A binder to this site on SepF, a cell division protein from Exiguobacterium, faces a mixed chemical problem. Helices, strands and loops place hydrophobic side chains beside polar groups. Covering the former releases water favorably, while burying the latter is costly unless their hydrogen bonds are replaced.

The target sequence is: MRQSNIAPLHATKKTKSQVILSEPRVFNEAQEIGEHLRQNRAVIVNMQRMSKDQSRQMINFLSGVVFALDGTITTISQNTLLCVPNNVELAGSISNLLGEDDINHKGW

The starting nanobody is: QLQLVESGGGLVQAGGSMRLSCAASRNISYDQMGWHRQAPGKQRELVAKILSRVTNYADSVKGRFTISRDNTKNTVYLQMNSLKVEDTAVYYCAAHEFPRGIDYWGQGTQVTVSS

Computed backbone of the complex, before any changes:
Amino acid sequence: MRQSNIAPLHATKKTKSQVILSEPRVFNEAQEIGEHLRQNRAVIVNMQRMSKDQSRQMINFLSGVVFALDGTITTISQNTLLCVPNNVELAGSISNLLGEDDINHKGW
Amino acid sequence: QLQLVESGGGLVQAGGSMRLSCAASRNISYDQMGWHRQAPGKQRELVAKILSRVTNYADSVKGRFTISRDNTKNTVYLQMNSLKVEDTAVYYCAAHEFPRGIDYWGQGTQVTVSS
Repeated sequence: MRQSNIAPLHATKKTKSQVILSEPRVFNEAQEIGEHLRQNRAVIVNMQRMSKDQSRQMINFLSGVVFALDGTITTISQNTLLCVPNNVELAGSISNLLGEDDINHKGW
Repeated sequence: QLQLVESGGGLVQAGGSMRLSCAASRNISYDQMGWHRQAPGKQRELVAKILSRVTNYADSVKGRFTISRDNTKNTVYLQMNSLKVEDTAVYYCAAHEFPRGIDYWGQGTQVTVSS
């Protein structure tokens, strides 16, 4: 008996690029964020609910994941990180307009 | 509060190399550190940044400049090779402190590349 017609079944959904928004409270949420990055999704991580110690752990973890994936991690505002995998090129910057000196800067 | 002090600037001929240093007054292991530059009449622009081990560079300096840090000395470096006249600027060390998102700036060091 010949098995000749196994097509990729049920690619019924067009794949969209995803940007995930995350507002973690504790470091335990880091694995979920890391998995998004492994799946080639960009993640915006707002750390406003995190303590200083928890945010340091998160930064260490996400920086390591991004490094291994040849991606990019950087701030895009006061307490918000942008993490992108290597299939996303980051361009431009966002100024912090609350300070007078920041008006004359292109940002990070 | 964080103080940043740049050193190593000066006059260099085109094609030459120079290394800038930025001494921080505290542990910077968890900060985003960077070098920005400002030529007369232009906006201050990012040159290079580092968060943990992840580096990013402006297109105009890729392959010529390298940012690094030595956390045991609380110091960030910018190695500048193959310098061009258009690299002439005041170079500023900067830090972004998490989670509050406060930026700190050094006083700047002049780099002048002569032809």

Numbering is sequential along each chain, not by an antibody scheme. All structures and changes in binding here come from computational prediction, with no laboratory measurement.

Initially, the binder's CDR2 lies against target Ile59, Phe67 and Ile73, while CDR3 sets Phe98 among target Met47, Ile59, Thr75 and Leu81. Framework and CDR residues surround target Trp108. Each mutant is built from and compared with the working design, the best so far.

The mutant p.Ser52Gln + p.Arg53Ile is predicted to be advantageous. In CDR2, Ser52 only grazes target Ser63, whereas Gln52 packs against it and hydrogen-bonds to target Asn60. Ile53 keeps arginine's contact with target Phe67, offering the ring a nonpolar partner. Either change could be responsible, and both enter the working design.

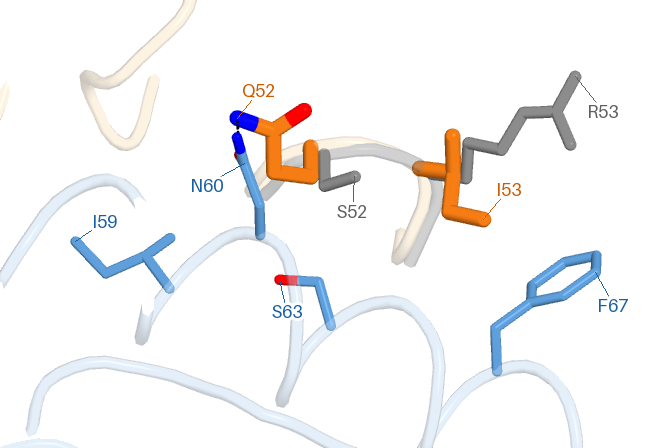
The p.Ser52Gln + p.Arg53Ile site, with old side chains gray, new ones orange, and target Asn60, Ser63 and Phe67 blue. Here and below, any dashes link polar atoms that lie close in one sampled model; the text follows the consensus of the predictions, so the two can differ.

Combining p.Lys49Gln + p.Phe98Leu + p.Gly101Asn is predicted to be tolerated, with no clear change. In CDR2, Gln49 keeps the hydrogen bond to target Thr74 but loses target Trp108. In CDR3, Leu98 retains only target Ile59 and Thr75, while Asn101 gains packing on target Thr75, Ser77 and Gln78. The pose shifts, and gains may offset losses. The working design stands.

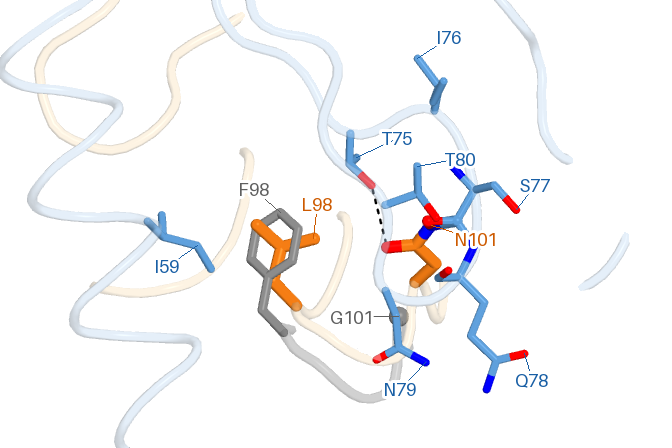
The p.Phe98Leu + p.Gly101Asn site beside target Ile59, Thr75 and Gln78.

For p.Val54Ser + p.Asn56Ser + p.Phe98Ser, the predicted effect is damaging. CDR2 position 54 trades packing on target Ser63, Thr72 and Ile73 for a hydrogen bond to the Ile73 backbone, and position 56 loses its faint contacts. Ser98 hardly reaches the patch that phenylalanine covers. Lost hydrophobic burial is the likely cost.

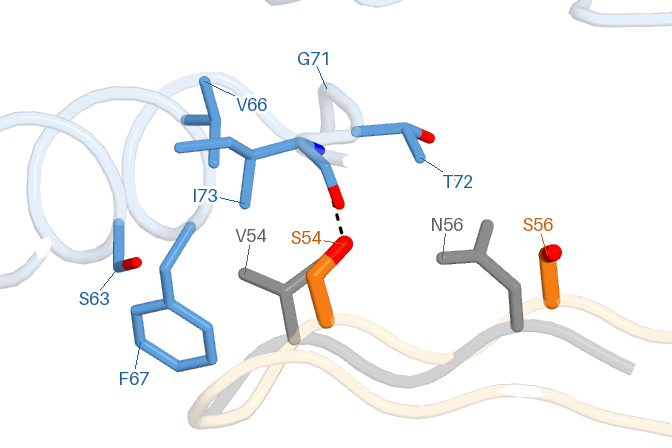
The p.Val54Ser + p.Asn56Ser site near target Ser63, Thr72 and Ile73.

The mutant p.Val54Lys + p.Asn56Phe + p.Gly101Ala is predicted to be severely damaging. No reliable complex emerges, so the new contacts are unknown. Lysine may bring too much length and charge to valine's place against target Ile73, though the other mutations could contribute.

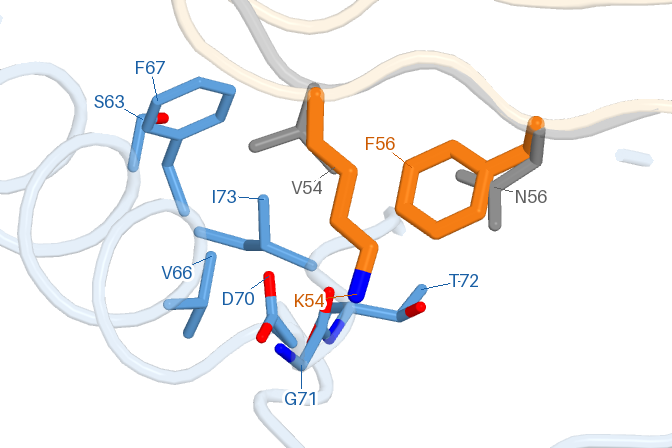
The mutations p.Val54Lys + p.Asn56Phe, overlaid on the earlier pose, near target Val66, Phe67 and Ile73.

With p.Asn56Pro + p.Phe98Tyr + p.Arg100His, the prediction is strongly damaging, and the binder's placement becomes uncertain. Its Asn56 and Arg100 originally just brush the target. Proline may distort the CDR2 backbone, or tyrosine may push a hydroxyl into the nonpolar patch around target Ile59 and Leu81.

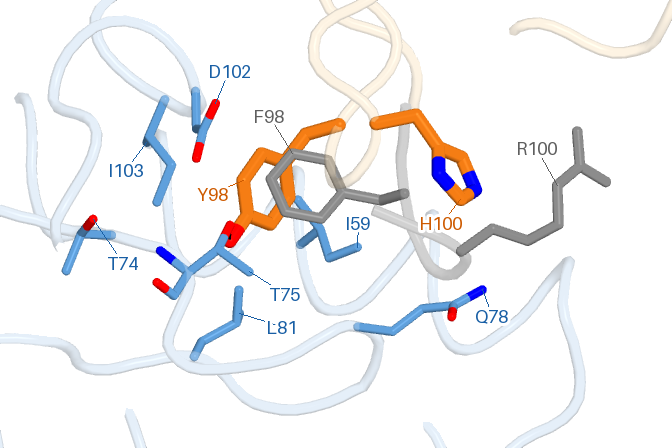
The p.Phe98Tyr + p.Arg100His site with target Ile59, Gln78 and Leu81.

Introducing p.Gln32Leu + p.Gly34Pro + p.Asp103Asn is predicted to be highly damaging, leaving no dependable structure. In CDR1, leucine cannot reproduce the hydrogen bonds from Gln32 to target Thr74 and the Thr75 backbone, and proline may strain the fold. CDR3 position 103, a hydrogen-bond partner of target Trp108, also loses its charge.

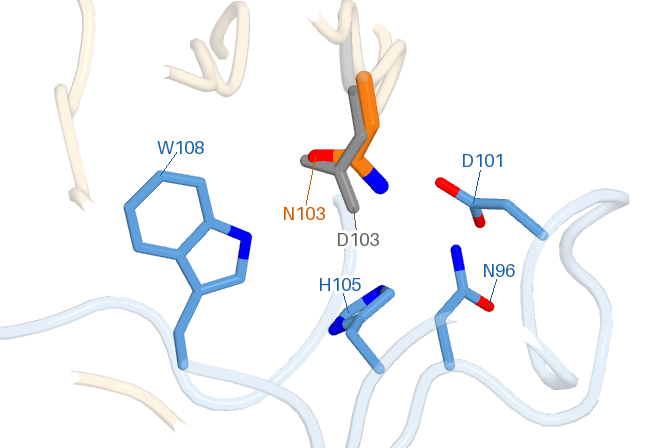
The mutation p.Asp103Asn, overlaid on the earlier pose, near target Asn96 and Trp108.

The pair p.Val54Tyr + p.Gly101Arg is predicted to be severely damaging. Bulky residues replace a compact valine against target Ile73 and a glycine skimming target Gln78 and Asn79. Crowding is plausible, but there is no trustworthy pose to confirm it.

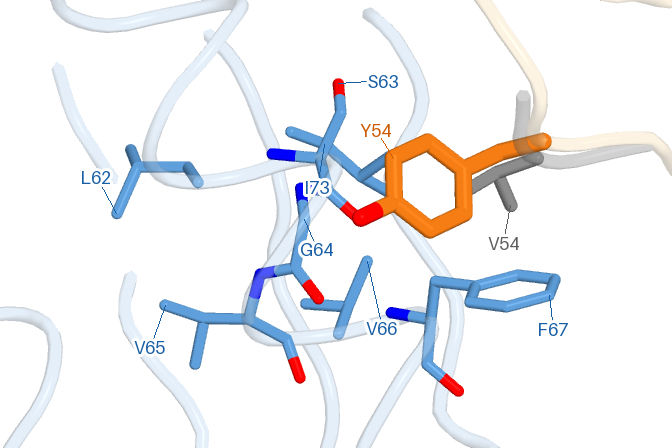
The mutation p.Val54Tyr, placed on the earlier pose, among target Ser63, Val66, Phe67 and Ile73.

In CDR2, p.Leu51His + p.Gln52Thr has a strongly damaging predicted effect, with no settled binding mode. Leu51 packs on target Ile59 and Ile73, which probably suit a polar ring poorly. Threonine may also be too short to keep glutamine's hydrogen bond to target Asn60.

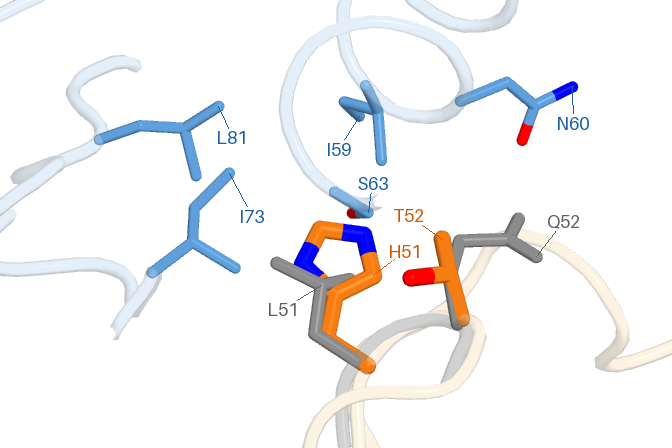
The mutations p.Leu51His + p.Gln52Thr, placed on the earlier pose, beside target Ile59, Asn60 and Ile73.

The mutant p.Val54Ser + p.Gly101Asn is predicted to be damaging. Asn101 gains hydrogen bonds to target Asn96, but Ser54 gives up valine's packing. As the pose shifts, binder Leu51 leaves target Ile59 and binder His96 leaves target Gln78. Since Asn101 also occurs in a tolerated mutant, suspicion falls on serine.

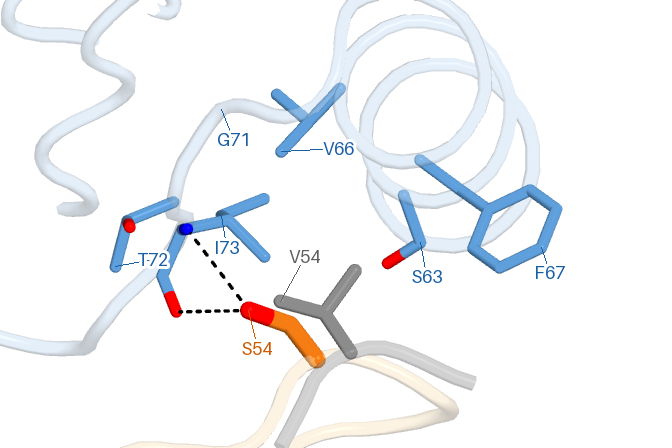
The p.Val54Ser site with target Ser63, Thr72 and Ile73.

Together, p.Gln32Ser + p.Ala94Trp + p.Phe98Ile are predicted to be highly damaging, and the interface cannot be modelled reliably. Serine may fall short of target Thr74, tryptophan may overfill the space where CDR3's Ala94 meets target Trp108, and isoleucine may fit phenylalanine's patch badly.

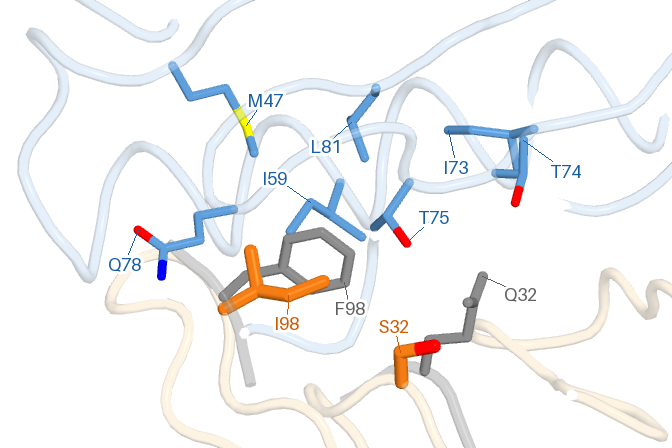
The mutations p.Gln32Ser + p.Phe98Ile near target Met47, Ile59, Thr74 and Thr75.

For p.Leu51Tyr + p.Arg100Tyr, the predicted outcome is severely damaging, with no credible placement. Arg100 only grazes target Gln78, so the likelier problem is a large ring replacing leucine against target Ile59 and Ile73.

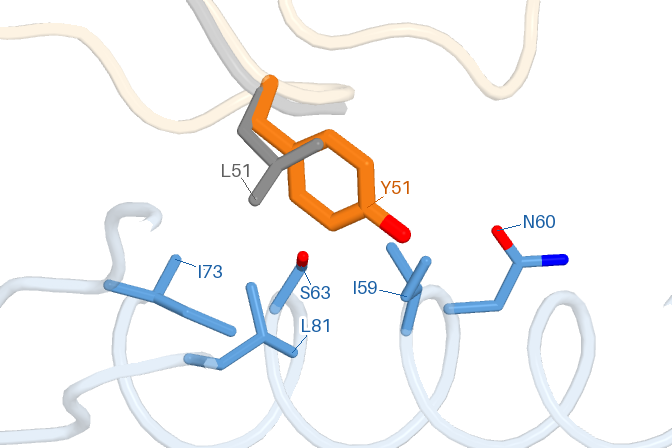
The mutation p.Leu51Tyr, overlaid on the earlier pose, beside target Ile59 and Ile73.

The combination p.Gln32Leu + p.Leu51Ile is predicted to be strongly damaging, and its geometry is unresolved. Leucine removes the amide that bonds to target Thr74 and Thr75. Isoleucine keeps position 51 hydrophobic but branches nearer the backbone, so either lost hydrogen bonds or altered shape could be responsible.

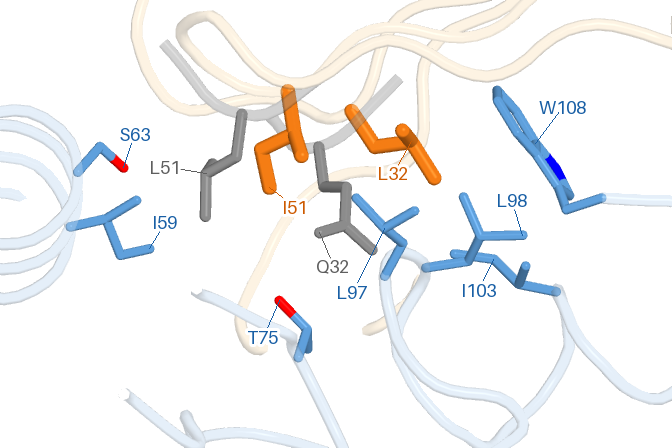
The mutations p.Gln32Leu + p.Leu51Ile with target Ile59, Thr75 and Trp108.

Introducing p.Gln52Tyr + p.Asn56Gln + p.Pro99Thr is predicted to be advantageous. Tyr52 lies along the target helix at Ile59, Asn60 and Ser63, hydrogen-bonding to the backbone of target Arg56 instead of to Asn60. Gln56 remains peripheral. In CDR3, Thr99 exchanges proline's packing on target Lys52 and Ser55 for a backbone hydrogen bond to target Gln78, and Phe98 pairs its backbone with that of target Asn79. Removing proline may let the loop settle there. All three mutations join the working design.

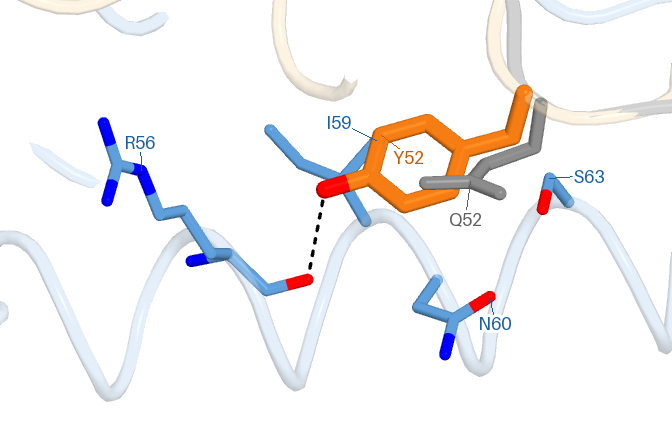
The p.Gln52Tyr site along target Arg56, Ile59, Asn60 and Ser63.

The mutant p.Tyr30Asp + p.Asp103Tyr is predicted to be tolerated, leaving binding about level. In CDR1, Asp30 keeps tyrosine's packing on target Arg56 and adds a salt bridge. Tyr103 still touches target Trp108 but loses the hydrogen bond, and framework Arg44 loses backbone pairing with target Asn104 and Lys106. These effects may cancel, and neither mutation is kept.

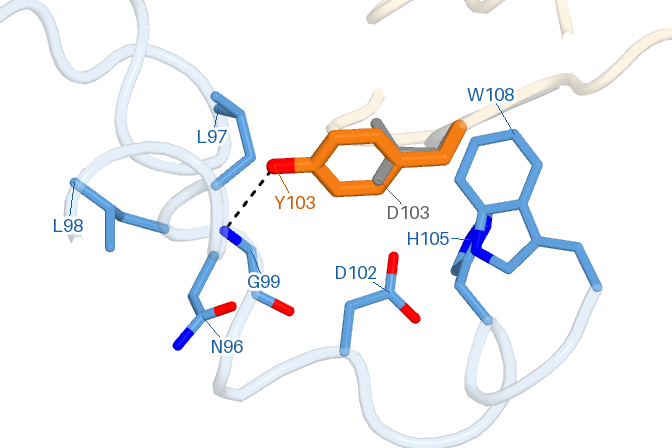
The p.Asp103Tyr site near target Asn96, His105 and Trp108.

With p.Tyr52Gly + p.Gln56Asn, the predicted effect is advantageous. Gly52 surrenders tyrosine's helix contacts, merely brushing target Ser63, and the restored Asn56 stays marginal. Binder Tyr30 regains target Asn60, while Leu51 loses target Ile59. The contacts do not explain the gain, although glycine might ease the CDR2 turn. This mutant becomes the working design.

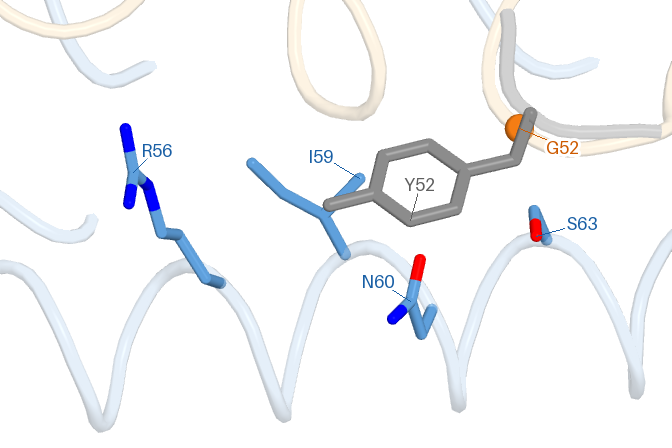
The p.Tyr52Gly site beside target Arg56, Ile59, Asn60 and Ser63.

The pair p.Leu51Gln + p.Gly101Glu is predicted to be severely damaging and yields no reliable complex. A polar amide replaces leucine against target Ile73 and Thr74, and a charge appears where glycine's backbone bonds to target Asn96. Either group could be costly to bury.

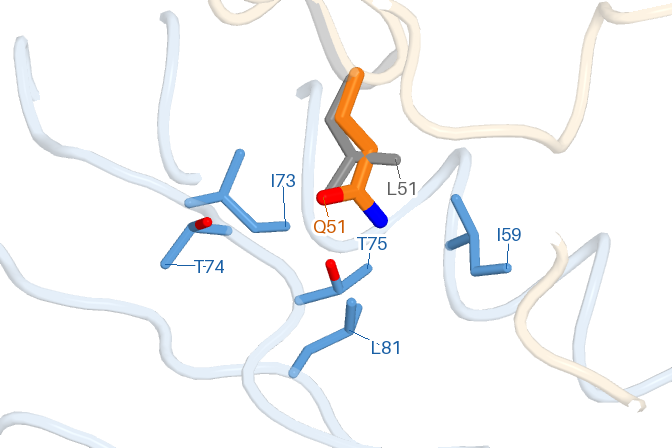
The mutation p.Leu51Gln, placed on the earlier pose, near target Ile59, Ile73 and Thr74.

For p.Tyr30Lys + p.Ile53Leu + p.Arg100Tyr, the prediction is highly damaging, with the binder's position in doubt. Tyr30 packs on target Arg56, which might repel lysine, and leucine may meet target Phe67 differently from isoleucine. Tyr100 appears in another severely damaging mutant, so it too remains suspect despite arginine's slight contact.

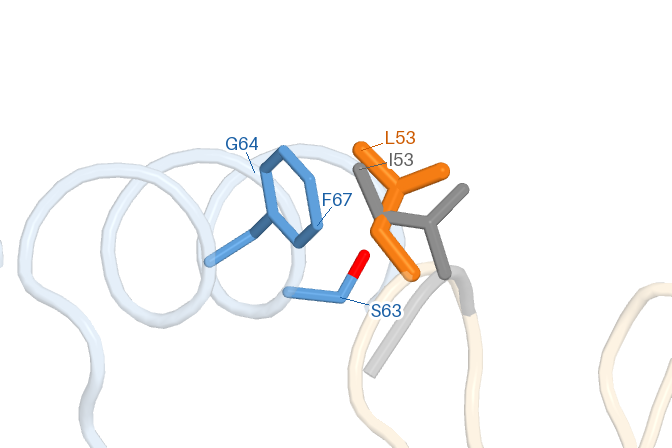
The mutation p.Ile53Leu, overlaid on the earlier pose, beside target Ser63, Gly64 and Phe67.

In CDR3, p.Gly101Phe + p.Asp103Leu is predicted to be tolerated and essentially neutral. Phe101 spreads over target Thr75 through Gln78 and Ile94, while Leu103 forfeits aspartate's hydrogen bonds to target Asn96 and Trp108. New packing plausibly compensates for the lost bonds. The working design is unchanged.

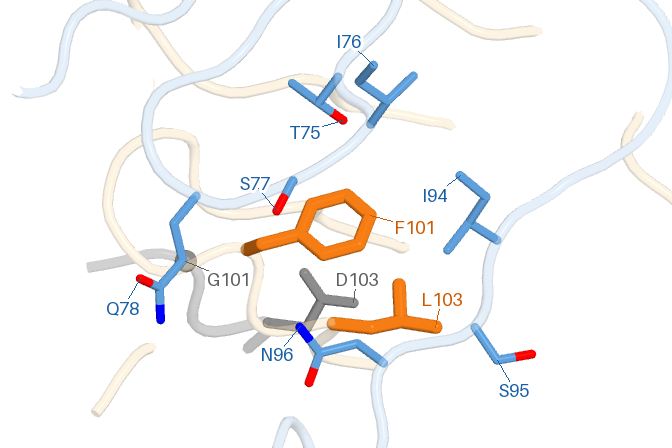
The p.Gly101Phe + p.Asp103Leu site with target Thr75, Gln78, Ile94 and Asn96.

The best design overall differs from the start by p.Ser52Gly + p.Arg53Ile + p.Pro99Thr. This combination is predicted to be strongly advantageous, and its interface is modelled with confidence.

Its sequence is: QLQLVESGGGLVQAGGSMRLSCAASRNISYDQMGWHRQAPGKQRELVAKILGIVTNYADSVKGRFTISRDNTKNTVYLQMNSLKVEDTAVYYCAAHEFTRGIDYWGQGTQVTVSS

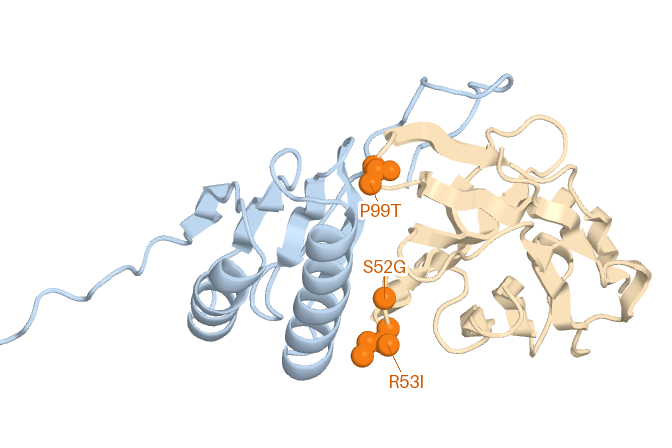
The whole final complex, with target pale blue, binder pale orange, and the side chains changed by p.Ser52Gly + p.Arg53Ile + p.Pro99Thr as orange spheres.

Because no mutation is tested alone, preferences at single positions remain inferences. The predictions favor a closely fitted hydrophobic center: binder Leu51 on target Ile73, Val54 against target Val66, Phe67 and Ile73, and Phe98 among target Met47, Ile59 and Leu81. Every mutant altering Leu51 or Val54 fares worse, and at position 98 only leucine appears as a tolerated replacement. Around this center, the favored binder has nonpolar Ile53 on target Phe67, needs no side chain at 52, and uses Thr99 in a loop whose backbone bonds to target Gln78 and Asn79.

The predictions also favor keeping the binder's Gln32 amide for target Thr74 and Thr75, with Leu46, Lys49, small Ala94 and His96 around target Trp108. Binder positions 30, 49, 101 and 103 accept some substitutions, apparently where gains balance losses. The changes to avoid are polar, charged or oversized residues in the hydrophobic center, and loss of the amide that reaches the target's strand.